# Substitutions in a minibinder against a RelE/StbE family toxin

The target is a type II toxin-antitoxin system mRNA interferase toxin of the RelE/StbE family, from an Acidobacteriota bacterium.

Target sequence: MEVRWLKRALANLEAEAEYISRDSHAAAQRVVLAIERAVQLLASHPAMGRPGRIEGTRELVVMRTPYIIPYRVREDKVEVLRVFHTEVAAKSVRQNEK

Starting binder sequence: MSPEEELEAFVANQKKFLKSVEKYDDKELRIEAYEHYLEGIKGEYKEKINKFEDKEDKKEFKSLYEKAKKDLKKKIKELEKQ

Predicted complex (target, then binder):
């Protein structure tokens, strides 16, 4: 099945890689590779993710990384919608405020 | 989708996945695919289990999920021993 990256998803990936590379170029490369491999598995197995928060979407948890990939299956394509860092950091910030 | 259709799709999706992954030559890629699928069905279970109103449908979904989880973990362990 074909993979289509939406512009926002590519921008998310580039931003995460840039952020990580400020501390470690090797870590940024490992994260990008892990995400790309996971998306290639989605191309072969589009039902592999879990139901997404939005109707008609699914999410792939990228194993061994803090990333989740929202996607949808549309007309024989896997459309990658976003690349999100998990809620772990956001939950920690919210807990500190409360 | 009806409860019956949800349960049937859960089983059918796993059957399709297993057939496709068993064609991979690369052991590490097969393990990675199993691990991603296992995480996916955990999320699906958590999302959907309490949306079944009928106790028998909920019981059946739990049973299917636990069997699927056990089977996937077993396949990972067998590959790791090779």
């Amino acid at each position: 099945m074909e993979v289509r990256w939406l512009k926002r998803a590519l921008a998310n990936l580039e931003a995460e890689a840039e952020y990580i590379s400020r501390d470690s170029h090797a870590a940024a490369q490992r994260v990008v590779l892990a995400i790309e491999r996971a998306v290639q598995l989605l191309a072969s197995h589009p039902a592999m993710g879990r139901p997404g928060r939005i109707e008609g979407t699914r999410e792939l948890v990228v194993m061994r990384t803090p990333y989740i990939i929202p996607y949808r299956v549309r007309e024989d394509k896997v459309e990658v919608l976003r690349v999100f860092h998990t809620e772990v950091a956001a939950k920690s910030v919210r807990q500190n405020e409360k | 989708m009806s409860p019956e259709e949800e349960l049937e799709a859960f089983v059918a999706n796993q059957k399709k996945f297993l057939k496709s992954v068993e064609k991979y030559d690369d052991k590490e890629l097969r393990i990675e695919a199993y691990e991603h699928y296992l995480e996916g069905i955990k999320g699906e279970y958590k999302e959907k289990i309490n949306k079944f109103e009928d106790k028998e449908d909920k019981k059946e979904f739990k049973s299917l999920y636990e069997k699927a989880k056990k089977d996937l973990k077993k396949k990972i362990k067998e590959l790791e021993k090779q």

All structures and changes in binding described here are computed predictions, and none has been checked by experiment.

## 1. L29E+E35D+Y37F

In the binder's second helix, Leu29 rests against target Leu41, Glu35 forms a salt bridge with target Arg64, and Tyr37 contacts target Met48. Replacing them together is predicted to be neutral, so the starting design remains the current lead.

Glu29 hydrogen-bonds to target Ser44 and His45, Asp35 meets target Met63 instead of Arg64, and Phe37 still touches Met48. Binder Tyr24 loses its bond to His45, so gains and losses may cancel.

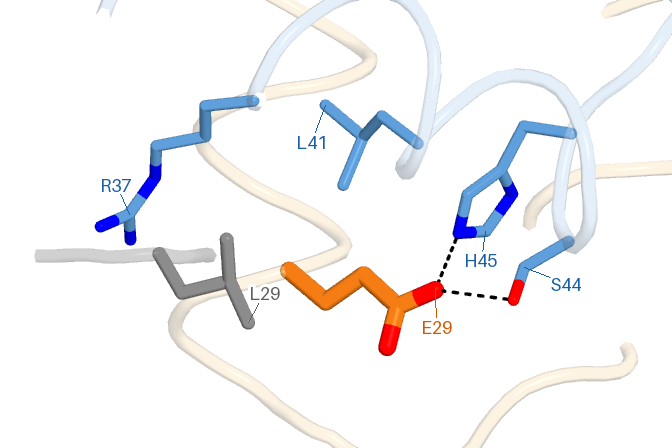
L29E beside target Arg37, Leu41, Ser44 and His45, with the old side chain gray, the new one orange and target residues blue. These views use one predicted model apiece and draw its polar contacts as dashes; some don't hold up in repeat predictions, and the text doesn't count them.

## 2. A33L+G43M

Both substitutions enlarge residues of helix 2, where Ala33 grazes target Leu41 and Met48, and Gly43 just reaches target Arg50 and Pro51. The design ranks level with the current lead and is set aside.

Leu33 contacts target Leu41 and His45, while Met43 reaches target Arg50, Val61 and Ile68. Binder Tyr24 loses its hold on Leu41 and His45, perhaps offsetting the added packing.

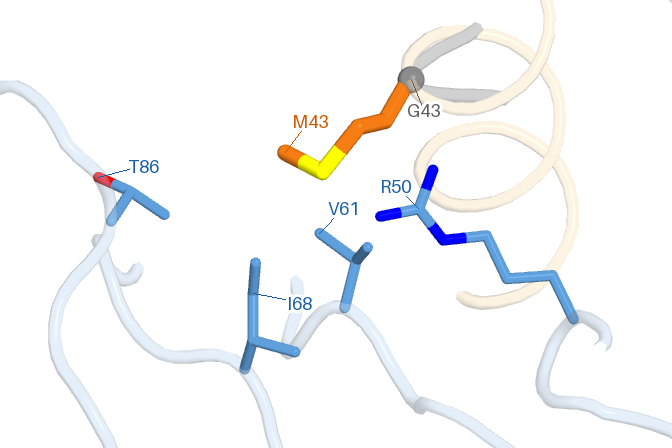
G43M near target Arg50, Val61 and Ile68, with the old binder overlaid on the new pose.

## 3. E35F+G40Y+G43E

Binder Glu35 pairs with target Arg64, while Gly40 and Gly43 skim the target loop from Met48 to Pro51. This combination scores below the current lead and is dropped.

Its binding mode is uncertain. Large side chains in place of glycines may crowd the loop.

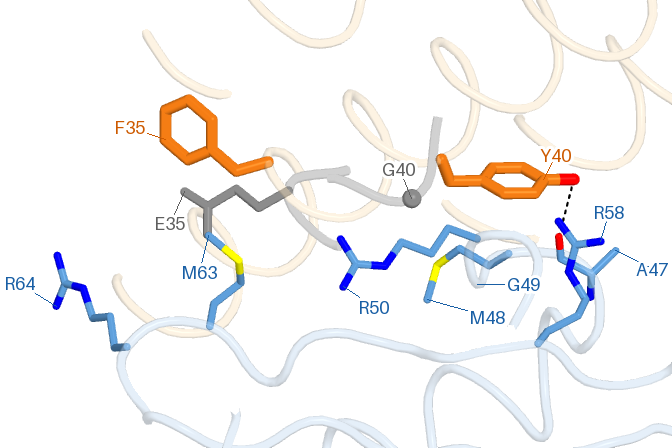
G40Y and E35F with target Met48, Gly49, Arg50, Met63 and Arg64.

## 4. E32W+E35Q+E39F

These substitutions remove negative charge from helix 2. Glu32 pairs with target Arg37 and touches target Leu41, Glu35 pairs with target Arg64, and Glu39 lies against target Val61 and Met63. The change is expected to reduce affinity and is not kept.

No reliable complex emerges. Removing several acids beside an arginine-bearing surface may weaken electrostatic attraction.

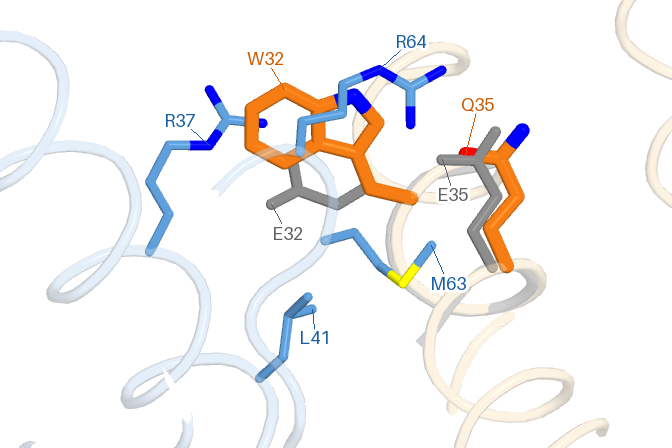
E32W and E35Q overlaid on the earlier pose, near target Arg37, Leu41 and Arg64.

## 5. V21S+Y24L+Y37N

Val21 in helix 1 brushes target His45. Tyr24, in the following loop, hydrogen-bonds to that histidine and touches target Leu41, while Tyr37 contacts target Met48. The design ranks lower, leaving the current lead in place.

The new contacts cannot be assigned, but small polar residues at binder positions 21 and 37 plausibly give up hydrophobic packing.

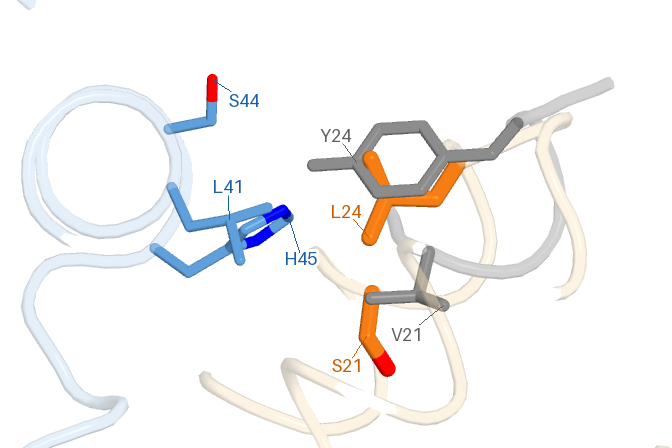
Y24L and V21S beside target Leu41, Ser44 and His45.

## 6. N13Y+F17L

In helix 1, Asn13 sits against target Ala47 and Phe17 against target His45. The pair of substitutions is predicted to be deleterious and is discarded.

Without a dependable pose, either the bulk of Tyr13 or the loss of the Phe17 ring could be responsible.

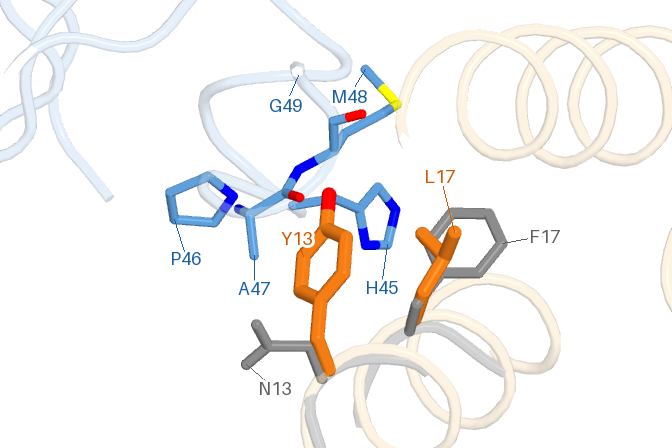
N13Y and F17L overlaid on the earlier pose, along target His45 to Gly49.

## 7. A33E+E35H+E39A

Binder Ala33 lies just within reach of target Leu41 and Met48, Glu35 pairs with target Arg64, and Glu39 contacts target Val61 and Met63. The result ranks worse than the current lead, which stays.

Its placement is unresolved. A charge at position 33 may suit its hydrophobic neighbors poorly, and Ala39 offers less packing surface.

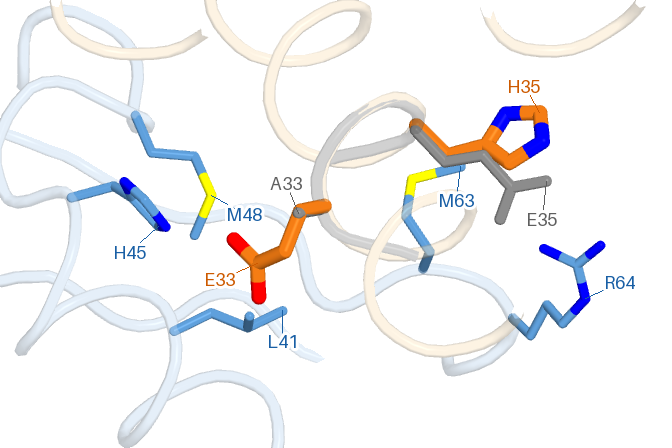
A33E and E35H overlaid on the earlier pose, near target Leu41, Met48 and Arg64.

## 8. S20E+Y37F

Ser20 in helix 1 lightly touches target His45, and binder Tyr37 rests on target Met48. The design scores below the current lead and is not carried forward.

There is no trustworthy pose to explain why. Y37F was tolerated in design 1, which casts suspicion on Glu20, although neither substitution is isolated here.

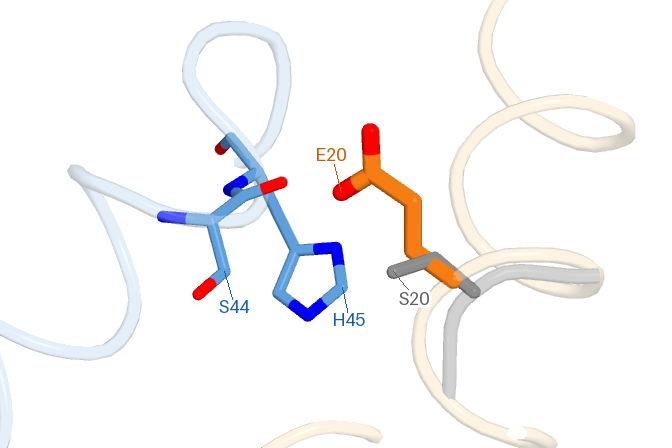
S20E overlaid on the earlier pose, beside target Ser44 and His45.

## 9. S20L+E32W+E44S

Binder Ser20 grazes target His45. Glu32 and Glu44 form salt bridges with target Arg37 and Arg58 and touch target Leu41 and Pro51, respectively. Reduced affinity is expected, and the current lead is unchanged.

The complex cannot be modelled with confidence, but serine and tryptophan cannot supply the lost charge pairing.

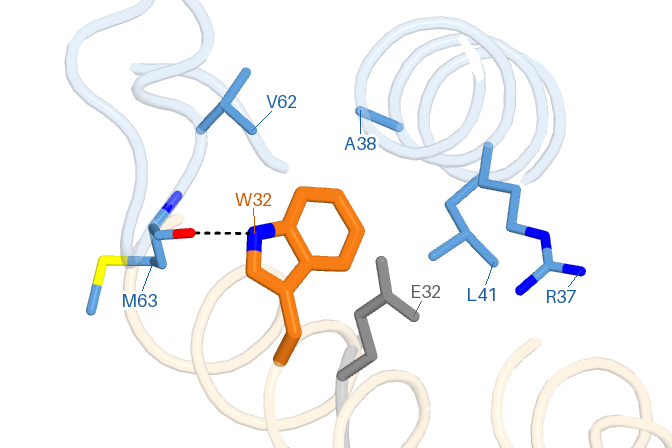
E32W among target Arg37, Ala38, Leu41, Val62 and Met63.

## 10. F17Y

This substitution adds a hydroxyl to binder Phe17, whose ring leans on target His45. It ranks lower and is rejected.

Although the geometry is uncertain, the site may lack room or a hydrogen-bond partner for the hydroxyl. With design 6, this suggests a preference for a nonpolar aromatic ring.

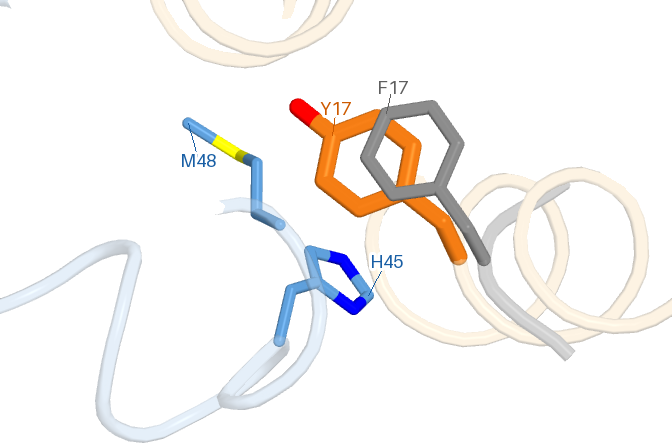
F17Y beside target His45 and Met48.

## 11. S20E+Y24E+E35W

Binder Ser20 skims target His45, Tyr24 bonds to that histidine and touches target Leu41, and Glu35 pairs with target Arg64. The combination is expected to enhance affinity and becomes the current lead.

Glu20 lies along target His45, Pro46 and Ala47, bonding to the Ala47 backbone. Glu24 hydrogen-bonds to His45, and Trp35 rests on target Met63. Binder Asn13 gains hydrogen bonds to target Arg58 and the Ala47 backbone, although binder Phe17 leaves His45. Closer engagement of this loop may explain the gain, but no single substitution can be credited.

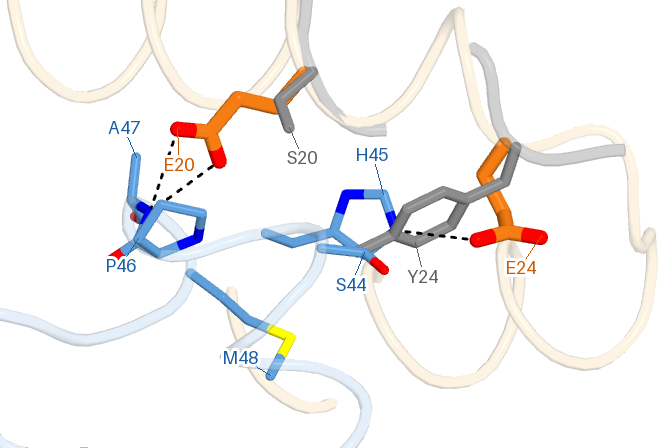
S20E and Y24E along target Ser44 to Met48, with the old binder overlaid on the new pose.

## 12. N13Y+E24T+E39Y

Binder Asn13 now bonds to target Ala47 and Arg58, Glu24 bonds to target His45, and Glu39 contacts target Val61 and Met63. This design scores far below the current lead and is dropped.

No credible pose is available. Tyrosine probably cannot reproduce the hydrogen bonding of Asn13, and threonine may be too short to reach His45.

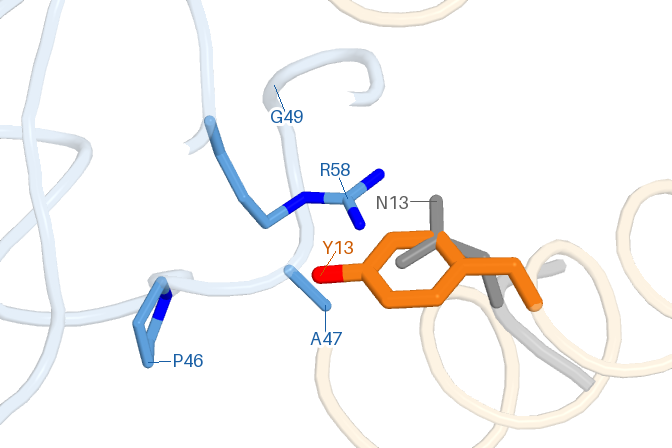
N13Y near target Pro46, Ala47, Gly49 and Arg58.

## 13. E20A

Alanine trims binder Glu20, which contacts target His45 to Ala47 and bonds to the backbone there. The substitution is predicted to be beneficial and enters the current lead.

Ala20 only brushes target Ser44 and His45, while binder Glu44 picks up contact with target Pro51. Partly burying a carboxylate may have cost more than its hydrogen bond returned. A substitution inherited from an improved design need not itself be helpful.

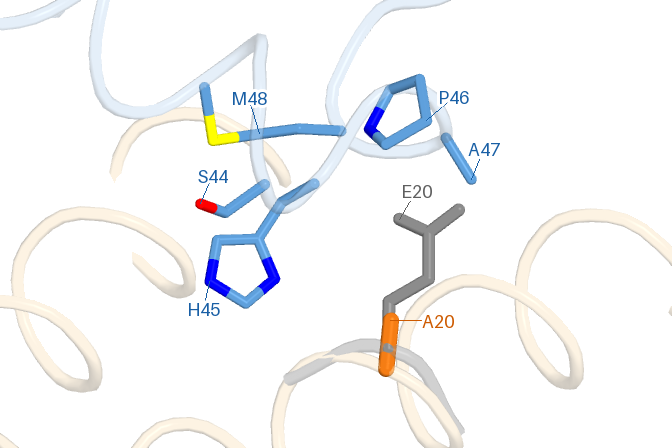
E20A beside target Ser44, His45, Pro46 and Ala47.

## 14. H36I

His36 in helix 2 nestles among target Met48, Leu60, Val62 and Met63, hydrogen-bonding to the target backbone at Val61 and Met63. With isoleucine the design ranks about the same, so the current lead keeps histidine.

Ile36 retains contact with Met48 and Met63, while binder Trp35 loses Met63. A better hydrophobic match to the methionines may balance the missing hydrogen bonds.

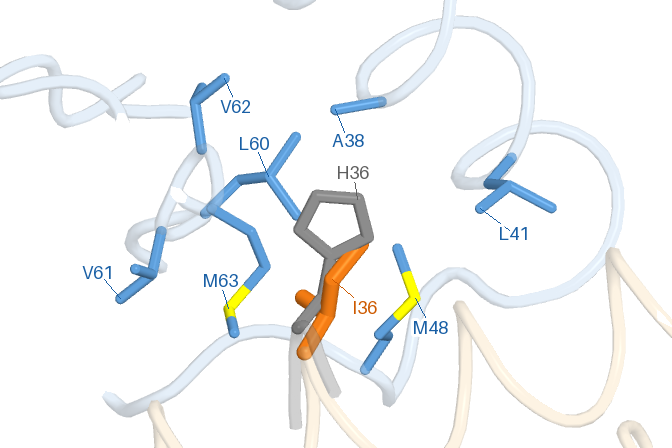
H36I among target Met48, Leu60, Val61, Val62 and Met63.

## 15. A20S+H36I

Serine replaces binder Ala20, which grazes target Ser44 and His45, and isoleucine again replaces His36 beside target Met48 and Leu60 to Met63. Together they rank higher, giving a new current lead.

Ser20 hydrogen-bonds to His45, and Ile36 contacts Met48 and Met63. Binder Phe17 regains His45, and binder Glu32 moves from target Arg37 to Leu41. Since H36I alone was neutral, the small hydroxyl of Ser20 likely makes the difference, though it may depend on Ile36.

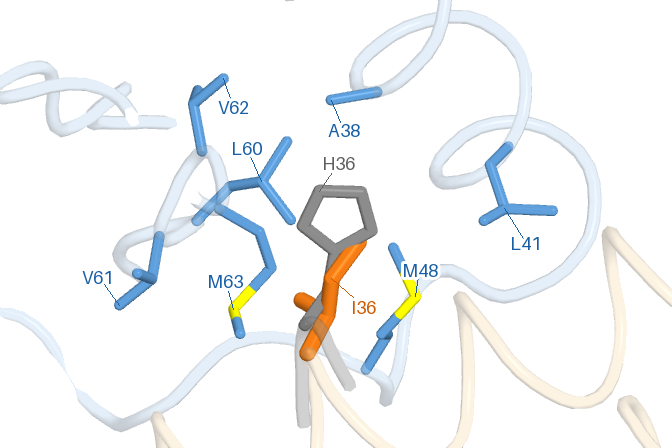
H36I with target Leu41, Met48, Leu60 and Met63.

## 16. E32R

This substitution reverses the charge of binder Glu32, which touches target Leu41. It ranks worse, and glutamate stays.

Arg32 also touches Leu41, so the contacts do not explain the result. Repulsion from nearby target Arg37 is one possibility.

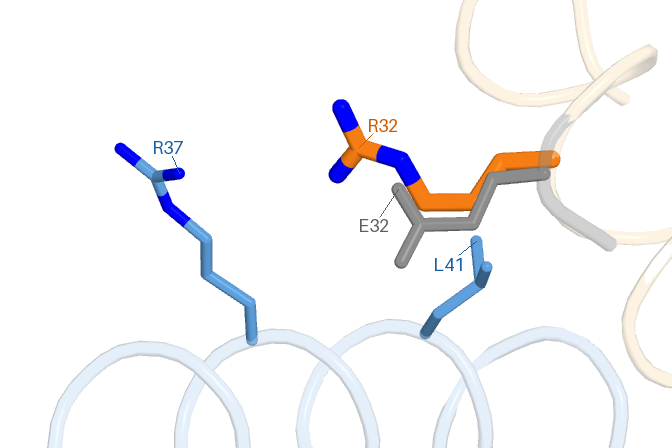
E32R beside target Arg37 and Leu41.

## 17. N13D

Aspartate replaces binder Asn13, whose amide hydrogen-bonds to target Arg58 and the target backbone at Ala47. The change is predicted to be strongly deleterious and is not adopted.

Asp13 forms a salt bridge with Arg58 but loses the backbone bond, and binder Phe17 parts from target His45. Asparagine's side chain both donates and accepts hydrogen bonds, whereas aspartate's only accepts, which probably matters more here than charge pairing.

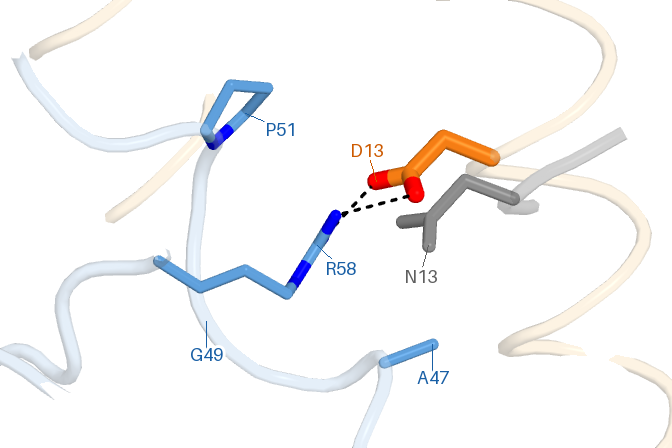
N13D near target Ala47, Gly49, Pro51 and Arg58.

## The final design and what the target favors

Design 15 is the best overall, ranking far above the start with a confidently predicted interface. Its net change is Y24E+E35W+H36I, since position 20 has returned to serine.

Final binder sequence: MSPEEELEAFVANQKKFLKSVEKEDDKELRIEAYWIYLEGIKGEYKEKINKFEDKEDKKEFKSLYEKAKKDLKKKIKELEKQ

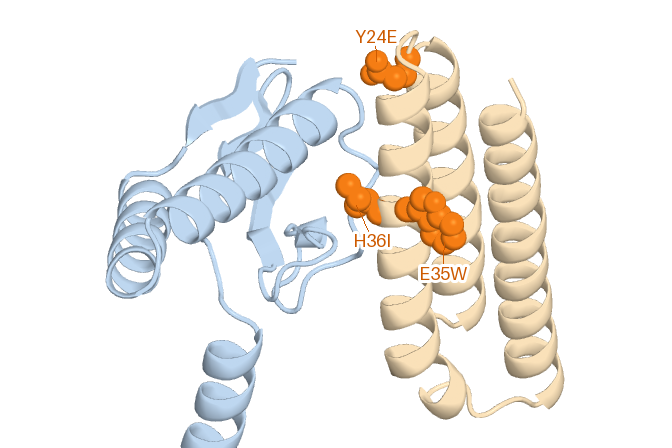
The final complex, with the target pale blue, the binder pale orange and side chains that differ from the start as orange spheres.

The predictions favor a binder that closely follows the target loop from His45 to Met48. That means a neutral amide at binder position 13 to link target Ala47 and Arg58, and phenylalanine at 17. Around target His45, it means a small residue such as serine at 20 and a hydrogen-bond partner such as glutamate at 24.

Along helix 2, binder Leu29, Glu32 and Ala33 cover target Leu41, while Ile36, Tyr37 and Glu39 cover the hydrophobic patch of target Met48, Val61 and Met63. Binder Glu44 meets target Pro51. The salt bridge to target Arg64 appears dispensable, and binder Trp35 has no clear contact in the final model.

The predictions disfavor Asp13, Tyr17, Glu20 and Arg32 in the binder. More tentatively, because the evidence comes from combined substitutions, they also argue against bulky residues at 13, 32 and 40 and against replacing Glu39.